An arginine stands out at this site. It sits in a loop beside an exposed strand edge, where most of its neighbours are either greasy or negatively charged, so a binder has to offer it something acidic or polar while also covering plain hydrophobic surface. The target is the sulfur carrier protein ThiS from Moraxellaceae, a small protein that carries sulfur on its C-terminal glycine for thiamin synthesis.

Target sequence: MNTYTNVHINGEARQVKSVTLADLIIELGLQDKRLAVELDEMLVPKSKHAETALYENAKIEIIQAVGGG

The binder is an 89-residue helical minibinder, and this is where it began.

Starting design: MSLEERQLDFFERRFSIYLRRGGSFFLSFAIAFSDLHERFPGARVSVDDILDRARRAVRAMPGGGGISPEKLERKLDRFREMYREMFEQ

In silico complex, binder last:
Amino acid sequence: MNTYTNVHINGEARQVKSVTLADLIIELGLQDKRLAVELDEMLVPKSKHAETALYENAKIEIIQAVGGG
Amino acid sequence: MSLEERQLDFFERRFSIYLRRGGSFFLSFAIAFSDLHERFPGARVSVDDILDRARRAVRAMPGGGGISPEKLERKLDRFREMYREMFEQ
Repeated sequence: MNTYTNVHINGEARQVKSVTLADLIIELGLQDKRLAVELDEMLVPKSKHAETALYENAKIEIIQAVGGG
Repeated sequence: MSLEERQLDFFERRFSIYLRRGGSFFLSFAIAFSDLHERFPGARVSVDDILDRARRAVRAMPGGGGISPEKLERKLDRFREMYREMFEQ
């Protein structure tokens, strides 16, 4: 039985299995990309991704570096 | 053109790109600042100059990116405070 959390990622509602932001980055296939992440309008540094829990209806914004960074 | 000017131009161009892609002020700033140091390791541009370029980029957005001049100054002040706490330890 799978447990999902309903979140918004870049304005789109999604169901995710991830528990943390770090898990989400992996679930999205972005683990090797330079990116910046906001959770409910608060910037979350990369060093904090693994300790930042996702919760129901979290608003997540992700922006990835351009030019293959 | 000086090295500092090239670094500031690079930052401003990247920040503008991220803003036009719909990034928030802080999100766009963070990733553009990361790009700056990736491209120019050891960059030593003044905080005031970087913030002046960020202000210019936001004001160049259609409708000022929906950010009033007063709100923009608050965001710049908040970043200056955050930068001091993170990078001037």

That arginine is the target's R34. Next to it, the target strands present L35, A36, V37, E38, E61 and I63, while loops contribute E41, L43, A65 and V66. In the starting design, the binder's helix 1 reached V66 through R14 and Y18. Its helix 2 laid L27 and I31 over the strands, set A30 against L43, and pointed S34, D35 and E38 at R34. Between these helices, S24 hydrogen-bonded to the target's E38.

Nothing here was measured: a structure prediction model supplied both the poses and the verdicts on each interface, with no assay behind them. Each design below was compared with the current lead, meaning the best design up to that point.

## Design 1: L27V

This edit trimmed a helix 2 side chain in the middle of the interface. L27 lay against the target's A36, V37, E38, E61 and I63.

The modelled interaction got weaker, so the starting design remained the current lead. The model gave no reliable placement for V27. Valine is smaller than leucine, and probably covered this mixed patch less fully in that setting.

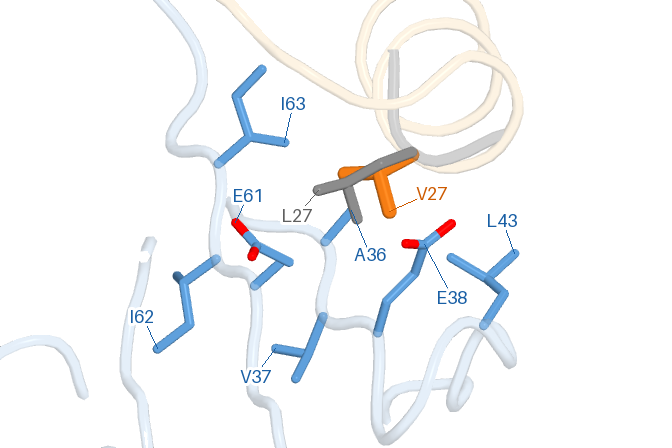
Close-up of L27V laid onto the earlier design's pose, with the old side chain in gray, the new one in orange and target residues including A36, V37, E61 and I63 in blue. Only one of the repeated predictions is pictured each time, with dashes for its possible hydrogen bonds; some don't hold up in repeat predictions, and the text doesn't count them.

## Design 2: Y18F and I31V

Two edits were made together. On helix 1, Y18 rested on I63, A65 and V66 and hydrogen-bonded to the backbone of V66. On helix 2, I31 covered L35, A36, I63 and A65.

Predicted affinity fell, and neither edit was kept. Neither new side chain was placed with confidence. Phenylalanine lacks the hydroxyl that tyrosine used for its hydrogen bond, which may have contributed, but the pair cannot be separated here.

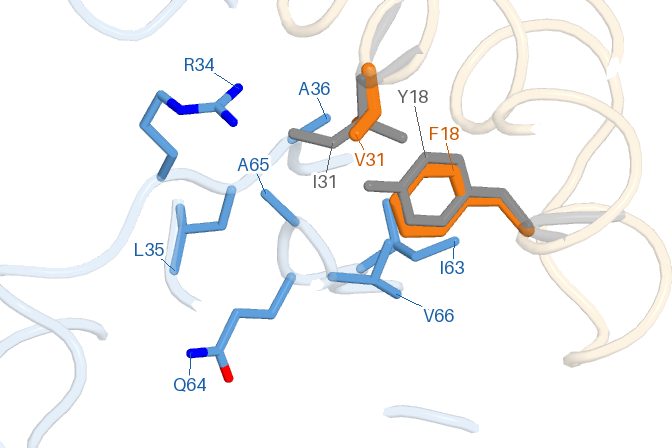
Close-up of Y18F and I31V laid onto the earlier design's pose, with target residues including L35, A36, I63, A65 and V66.

## Design 3: L27Y

Position 27 was edited again, this time to a large aromatic residue. The lead still had L27 there, touching A36, V37, E38, E61 and I63.

The modelled interaction weakened once more, and L27 stayed in the lead. No trustworthy contacts could be read for Y27. Tyrosine's bulk and its polar hydroxyl were probably a poor match for a spot that leucine had filled.

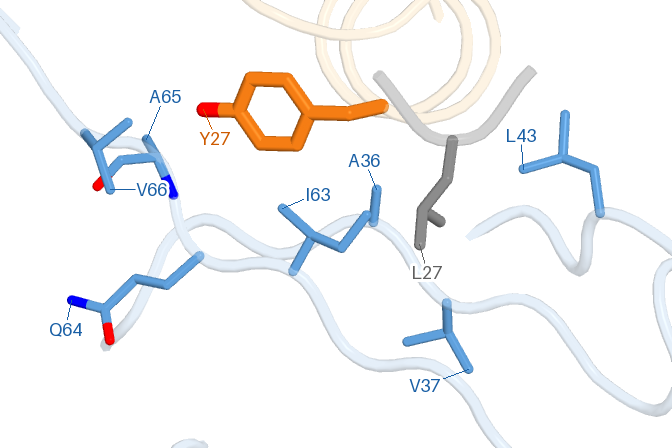
Close-up of L27Y, with target residues including A36, V37, L43, I63 and A65.

## Design 4: F26L

This edit replaced an aromatic residue at the start of helix 2 with a smaller aliphatic one. F26 made only slight contact with the target's E38.

Predicted affinity rose, and F26L became part of the current lead. L26 still touched E38 lightly and added equally light contacts with E41 and L43. The likely reason is shape: the smaller, more flexible side chain seems to have suited this edge better than a rigid ring.

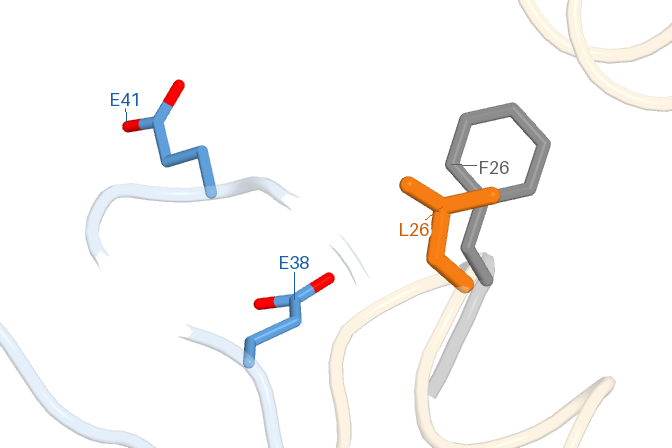
Close-up of F26L, with the target's E38 and E41.

## Design 5: L27D and I31L

Both edits fell on helix 2, in the lead that now carried L26. L27 covered A36, V37, E38, E61 and I63, and I31 covered L35, A36, I63 and A65.

The modelled interaction became far weaker, and the lead was unchanged. Neither replacement had a dependable position. Aspartate would put a negative charge near the target's E38 and E61, a plausible source of trouble, though the design does not show how much I31L added to the loss.

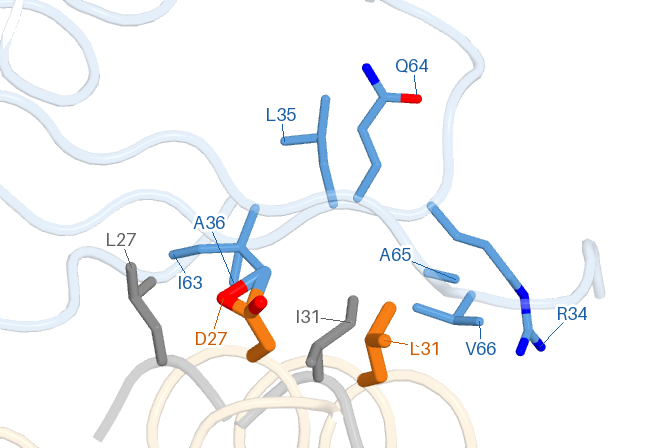
Close-up of L27D and I31L, with target residues including R34, L35, A36, I63 and A65.

## Design 6: I17G and E38D

One edit removed a side chain from helix 1, where I17 only grazed V66. The other shortened an acid on helix 2: the binder's E38 lay against the target's R34 and formed a salt bridge with it.

Predicted affinity dropped, so both original residues stayed. G17 had no lasting contact with the target, while D38 kept both the packing and the salt bridge. Because the charge pairing survived, the contacts give no clear reason to blame E38D. Glycine tends to loosen helices, so I17G is a possible cause, but an unproven one.

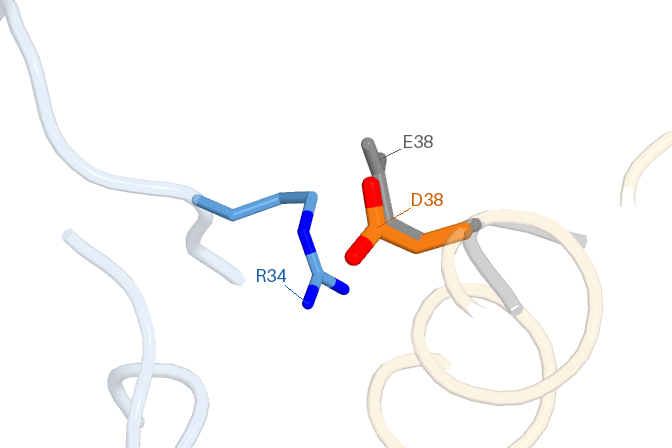
Close-up of E38D, one of this design's two edits, beside the target's R34.

## Design 7: R14F

This edit exchanged a charged helix 1 residue for an aromatic one. R14 packed against V66 and hydrogen-bonded to that residue's backbone.

The modelled interaction was much weaker, and R14 was retained. F14 could not be placed confidently. Phenylalanine has no side-chain group able to make the lost hydrogen bond, which is the simplest explanation.

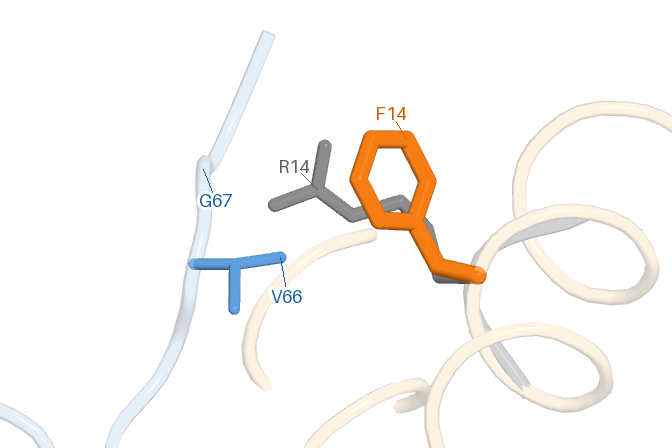
Close-up of R14F, with the target's V66 and G67.

## Design 8: Y18L

Here the helix 1 tyrosine was edited to leucine. In the lead, Y18 combined contact with I63, A65 and V66 with a hydrogen bond to the backbone of V66.

Predicted affinity fell sharply, leaving Y18 in place. The model found no settled pose for L18. Leucine is hydrophobic but has neither the ring nor the hydroxyl, so the loss probably reflects one or both of those features.

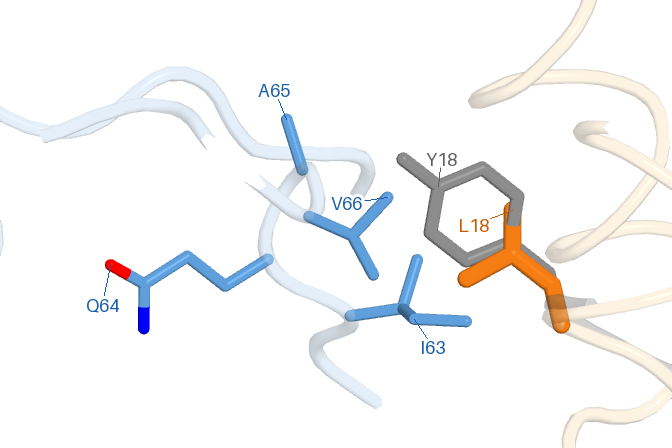
Close-up of Y18L laid onto the earlier design's pose, with the target's I63, Q64, A65 and V66.

## Design 9: E38R

This edit reversed the charge at the far end of the helix 2 contact. The binder's E38 packed on the target's R34 and held it in a salt bridge.

The modelled interaction weakened, and the edit was dropped. R38 still lay against R34, but now with two positive charges close together. L26 gained firmer contact with L43, which did not make up the difference. Repulsion between like charges is the likely reason.

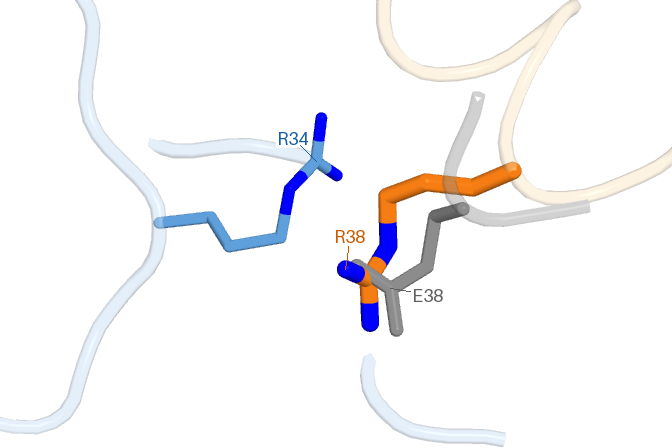
Close-up of E38R, beside the target's R34.

## Design 10: L27V and R78Y

L27V returned, now in a lead with L26 and alongside a second edit on helix 4. L27 touched A36, V37, E38, E61 and I63, while R78 had no steady contact with the target.

Predicted affinity rose by a large margin, and both edits were carried forward. V27 kept every contact that L27 had made, and Y78 settled against L43. L26 also packed on E41 and L43, and I31 reached R34, although the binder's E38 lost its salt bridge with R34. Y78's new hydrophobic contact probably helped, but the two edits were not tested apart in this lead.

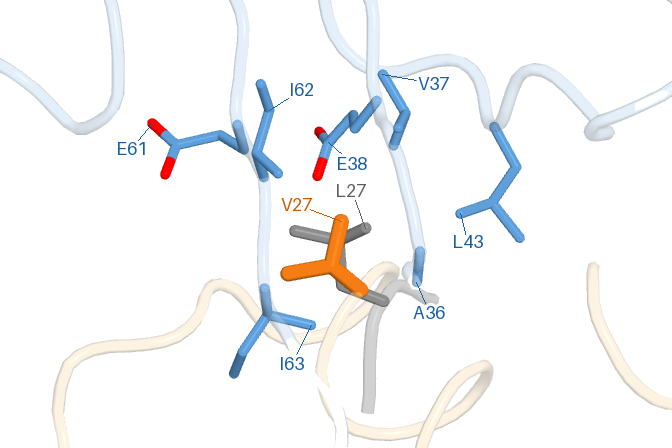
Close-up of L27V, one of this design's two edits, with target residues including A36, V37, L43, E61 and I63.

## Design 11: G23A

This edit added a single methyl group in the loop before helix 2. G23 came close to I63 without making much contact.

The modelled interaction became far weaker, so the glycine stayed. A23 did pack on I63, but L26 lost its contact with E41. The loop may have too little room for even a small side chain, since one added contact came with such a large loss.

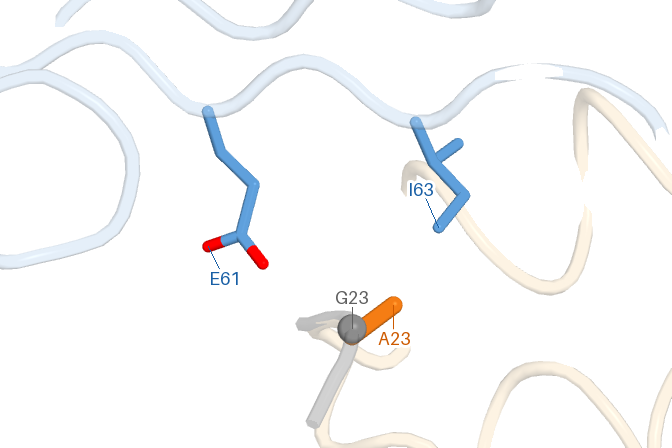
Close-up of G23A, with the target's E61 and I63.

## Design 12: I31L

I31L was now tried alone. In the current lead, I31 covered R34, L35, A36, I63 and A65.

Predicted affinity fell steeply, and isoleucine was kept. L31 had no confident placement. Leucine matches isoleucine in size and greasiness, so the branching of the side chain may matter, but the contacts do not settle the question.

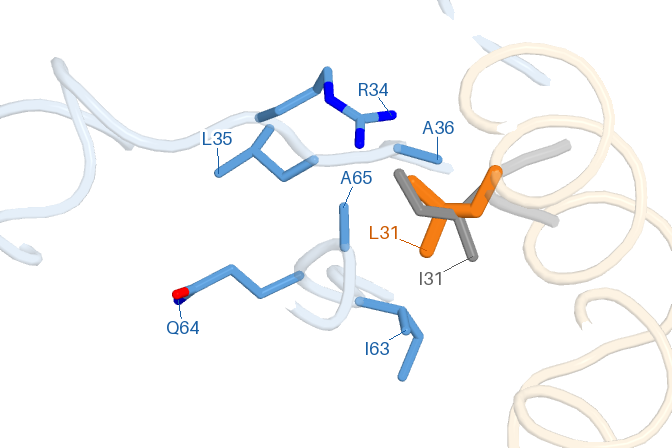
Close-up of I31L, with target residues R34, L35, A36, I63, Q64 and A65.

## Design 13: I31M

The same position was then edited to methionine, against the same lead and the same five contacts: R34, L35, A36, I63 and A65.

The modelled interaction held about level, and the lead did not change. M31 kept all five contacts, and R21 on helix 1 gained one with V66. Methionine's long, flexible, nonpolar chain can evidently stand in for isoleucine in the model. Why leucine could not is left unexplained by the contacts.

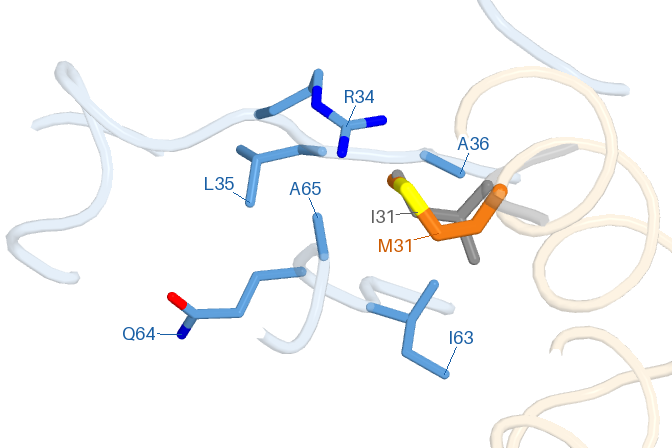
Close-up of I31M, with target residues R34, L35, A36, I63, Q64 and A65.

## Design 14: V27Y and Y78M

Two edits touched positions 27 and 78. V27 lay on A36, V37, E38, E61 and I63, and Y78 packed on L43.

Predicted affinity dropped heavily, and neither edit was adopted. Both new side chains lacked a reliable pose. Tyrosine is much larger than valine and may not have fitted, but the share owed to Y78M cannot be told from this pair.

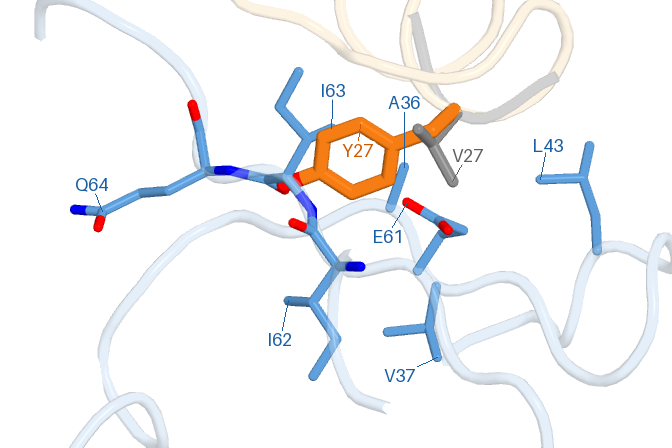
Close-up of V27Y, one of this design's two edits, laid onto the earlier design's pose, with target residues including A36, V37, L43, E61 and I63.

## Design 15: R39H and Y78H

Histidine replaced two residues at once. R39, on helix 2, just reached the target's G69, and Y78, on helix 4, packed on L43.

The modelled interaction got far weaker, and the lead stood. H39 kept its light touch on G69, but H78 had no steady contact, and L26 lost its packing on E41. Histidine is smaller and more polar than tyrosine, so it probably suited L43 less well, though the double edit leaves some doubt.

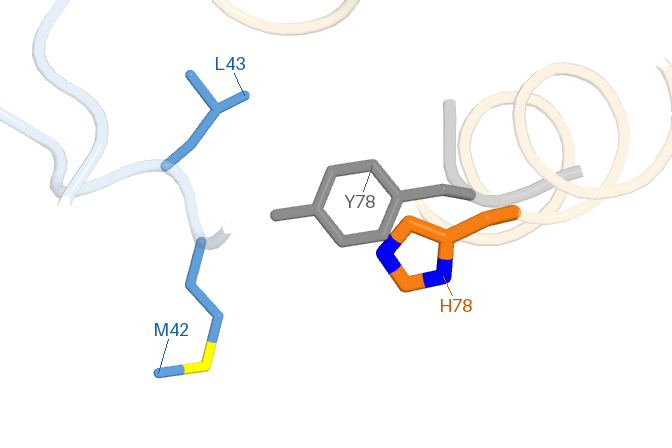
Close-up of Y78H, one of this design's two edits, with the target's M42 and L43.

## Design 16: R21M

This edit exchanged a charged helix 1 residue for a nonpolar one of similar length. R21 had only marginal contact with V66.

Predicted affinity rose, and R21M joined the current lead. M21 packed properly on V66. A flexible, uncharged side chain is likely a better partner for valine than arginine was.

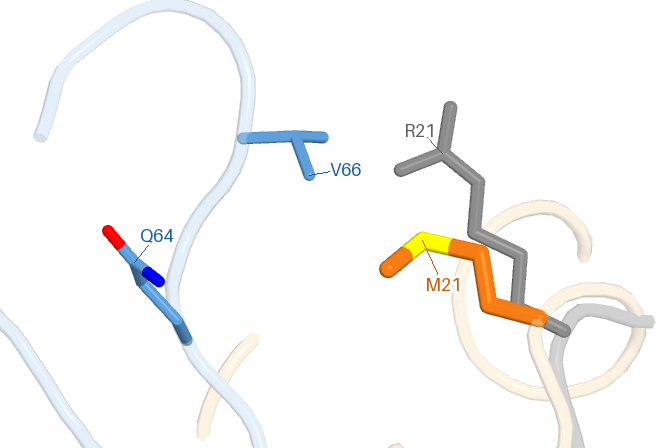
Close-up of R21M, with the target's Q64 and V66.

## Design 17: L26F

The last edit put phenylalanine back at position 26, in a lead that now had V27, Y78 and M21. L26 packed on E38, E41 and L43.

The modelled interaction weakened greatly, and L26 was kept. F26 made only glancing contact with the same three residues, and F79 on helix 4 lost its contact with L43. The stiff, bulky ring probably fitted this crowded edge poorly, in line with the earlier F26L result.

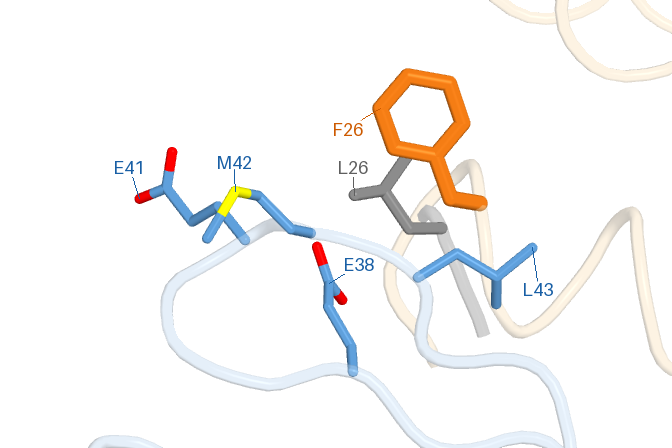
Close-up of L26F, with the target's E38, E41, M42 and L43.

## The overall best

The best design was the lead reached with R21M. It carried F26L, L27V, R78Y and R21M, and its predicted affinity was far above that of the starting design.

Final design: MSLEERQLDFFERRFSIYLRMGGSFLVSFAIAFSDLHERFPGARVSVDDILDRARRAVRAMPGGGGISPEKLERKLDYFREMYREMFEQ

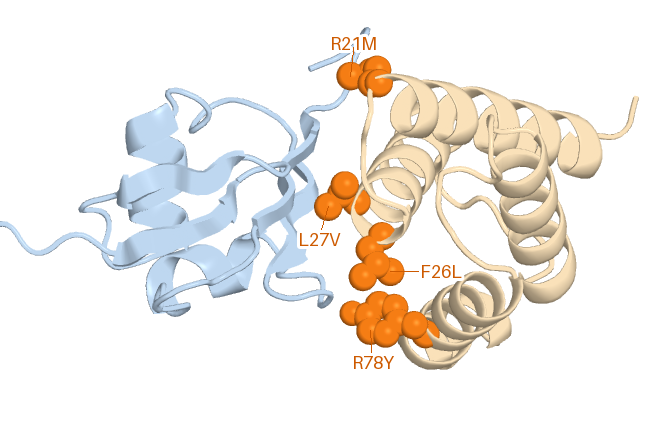
The whole final complex, with the target in pale blue, the binder in pale orange and the side chains that differ from the start as orange spheres.

## What this target wants from a binder

At V66, the predictions favored a hydrogen-bonding R14 and Y18 on helix 1. Losing R14 was costly, as was replacing Y18 with leucine. Next to them, nonpolar M21 was preferred to arginine.

Over the strands, position 27 called for a compact aliphatic residue. Valine did worse than leucine in the starting design, yet was part of a much better one once L26 and Y78 were present, so the choice depends on its surroundings. Tyrosine did poorly alone, and the pairs containing tyrosine or aspartate also failed to improve the lead. At position 31, isoleucine and methionine were about equal, while leucine was much worse for reasons the contacts don't show.

Around L43, the predictions favored L26 over phenylalanine in both directions tested. Y78 looked valuable, but it arrived with L27V and was replaced only in double edits. F79, M82 and A30 also touched L43 in the final model, though none was edited. G23 is best left without a side chain.

For R34, an acid at binder position 38 was preferred to arginine, even though the final model shows packing there and no salt bridge. S34 and D35 supplied the polar contacts, but neither was tested. The main things to avoid are a positive charge facing R34, bulky rings at positions 26 and 27, and the loss of hydrogen-bonding side chains near V66.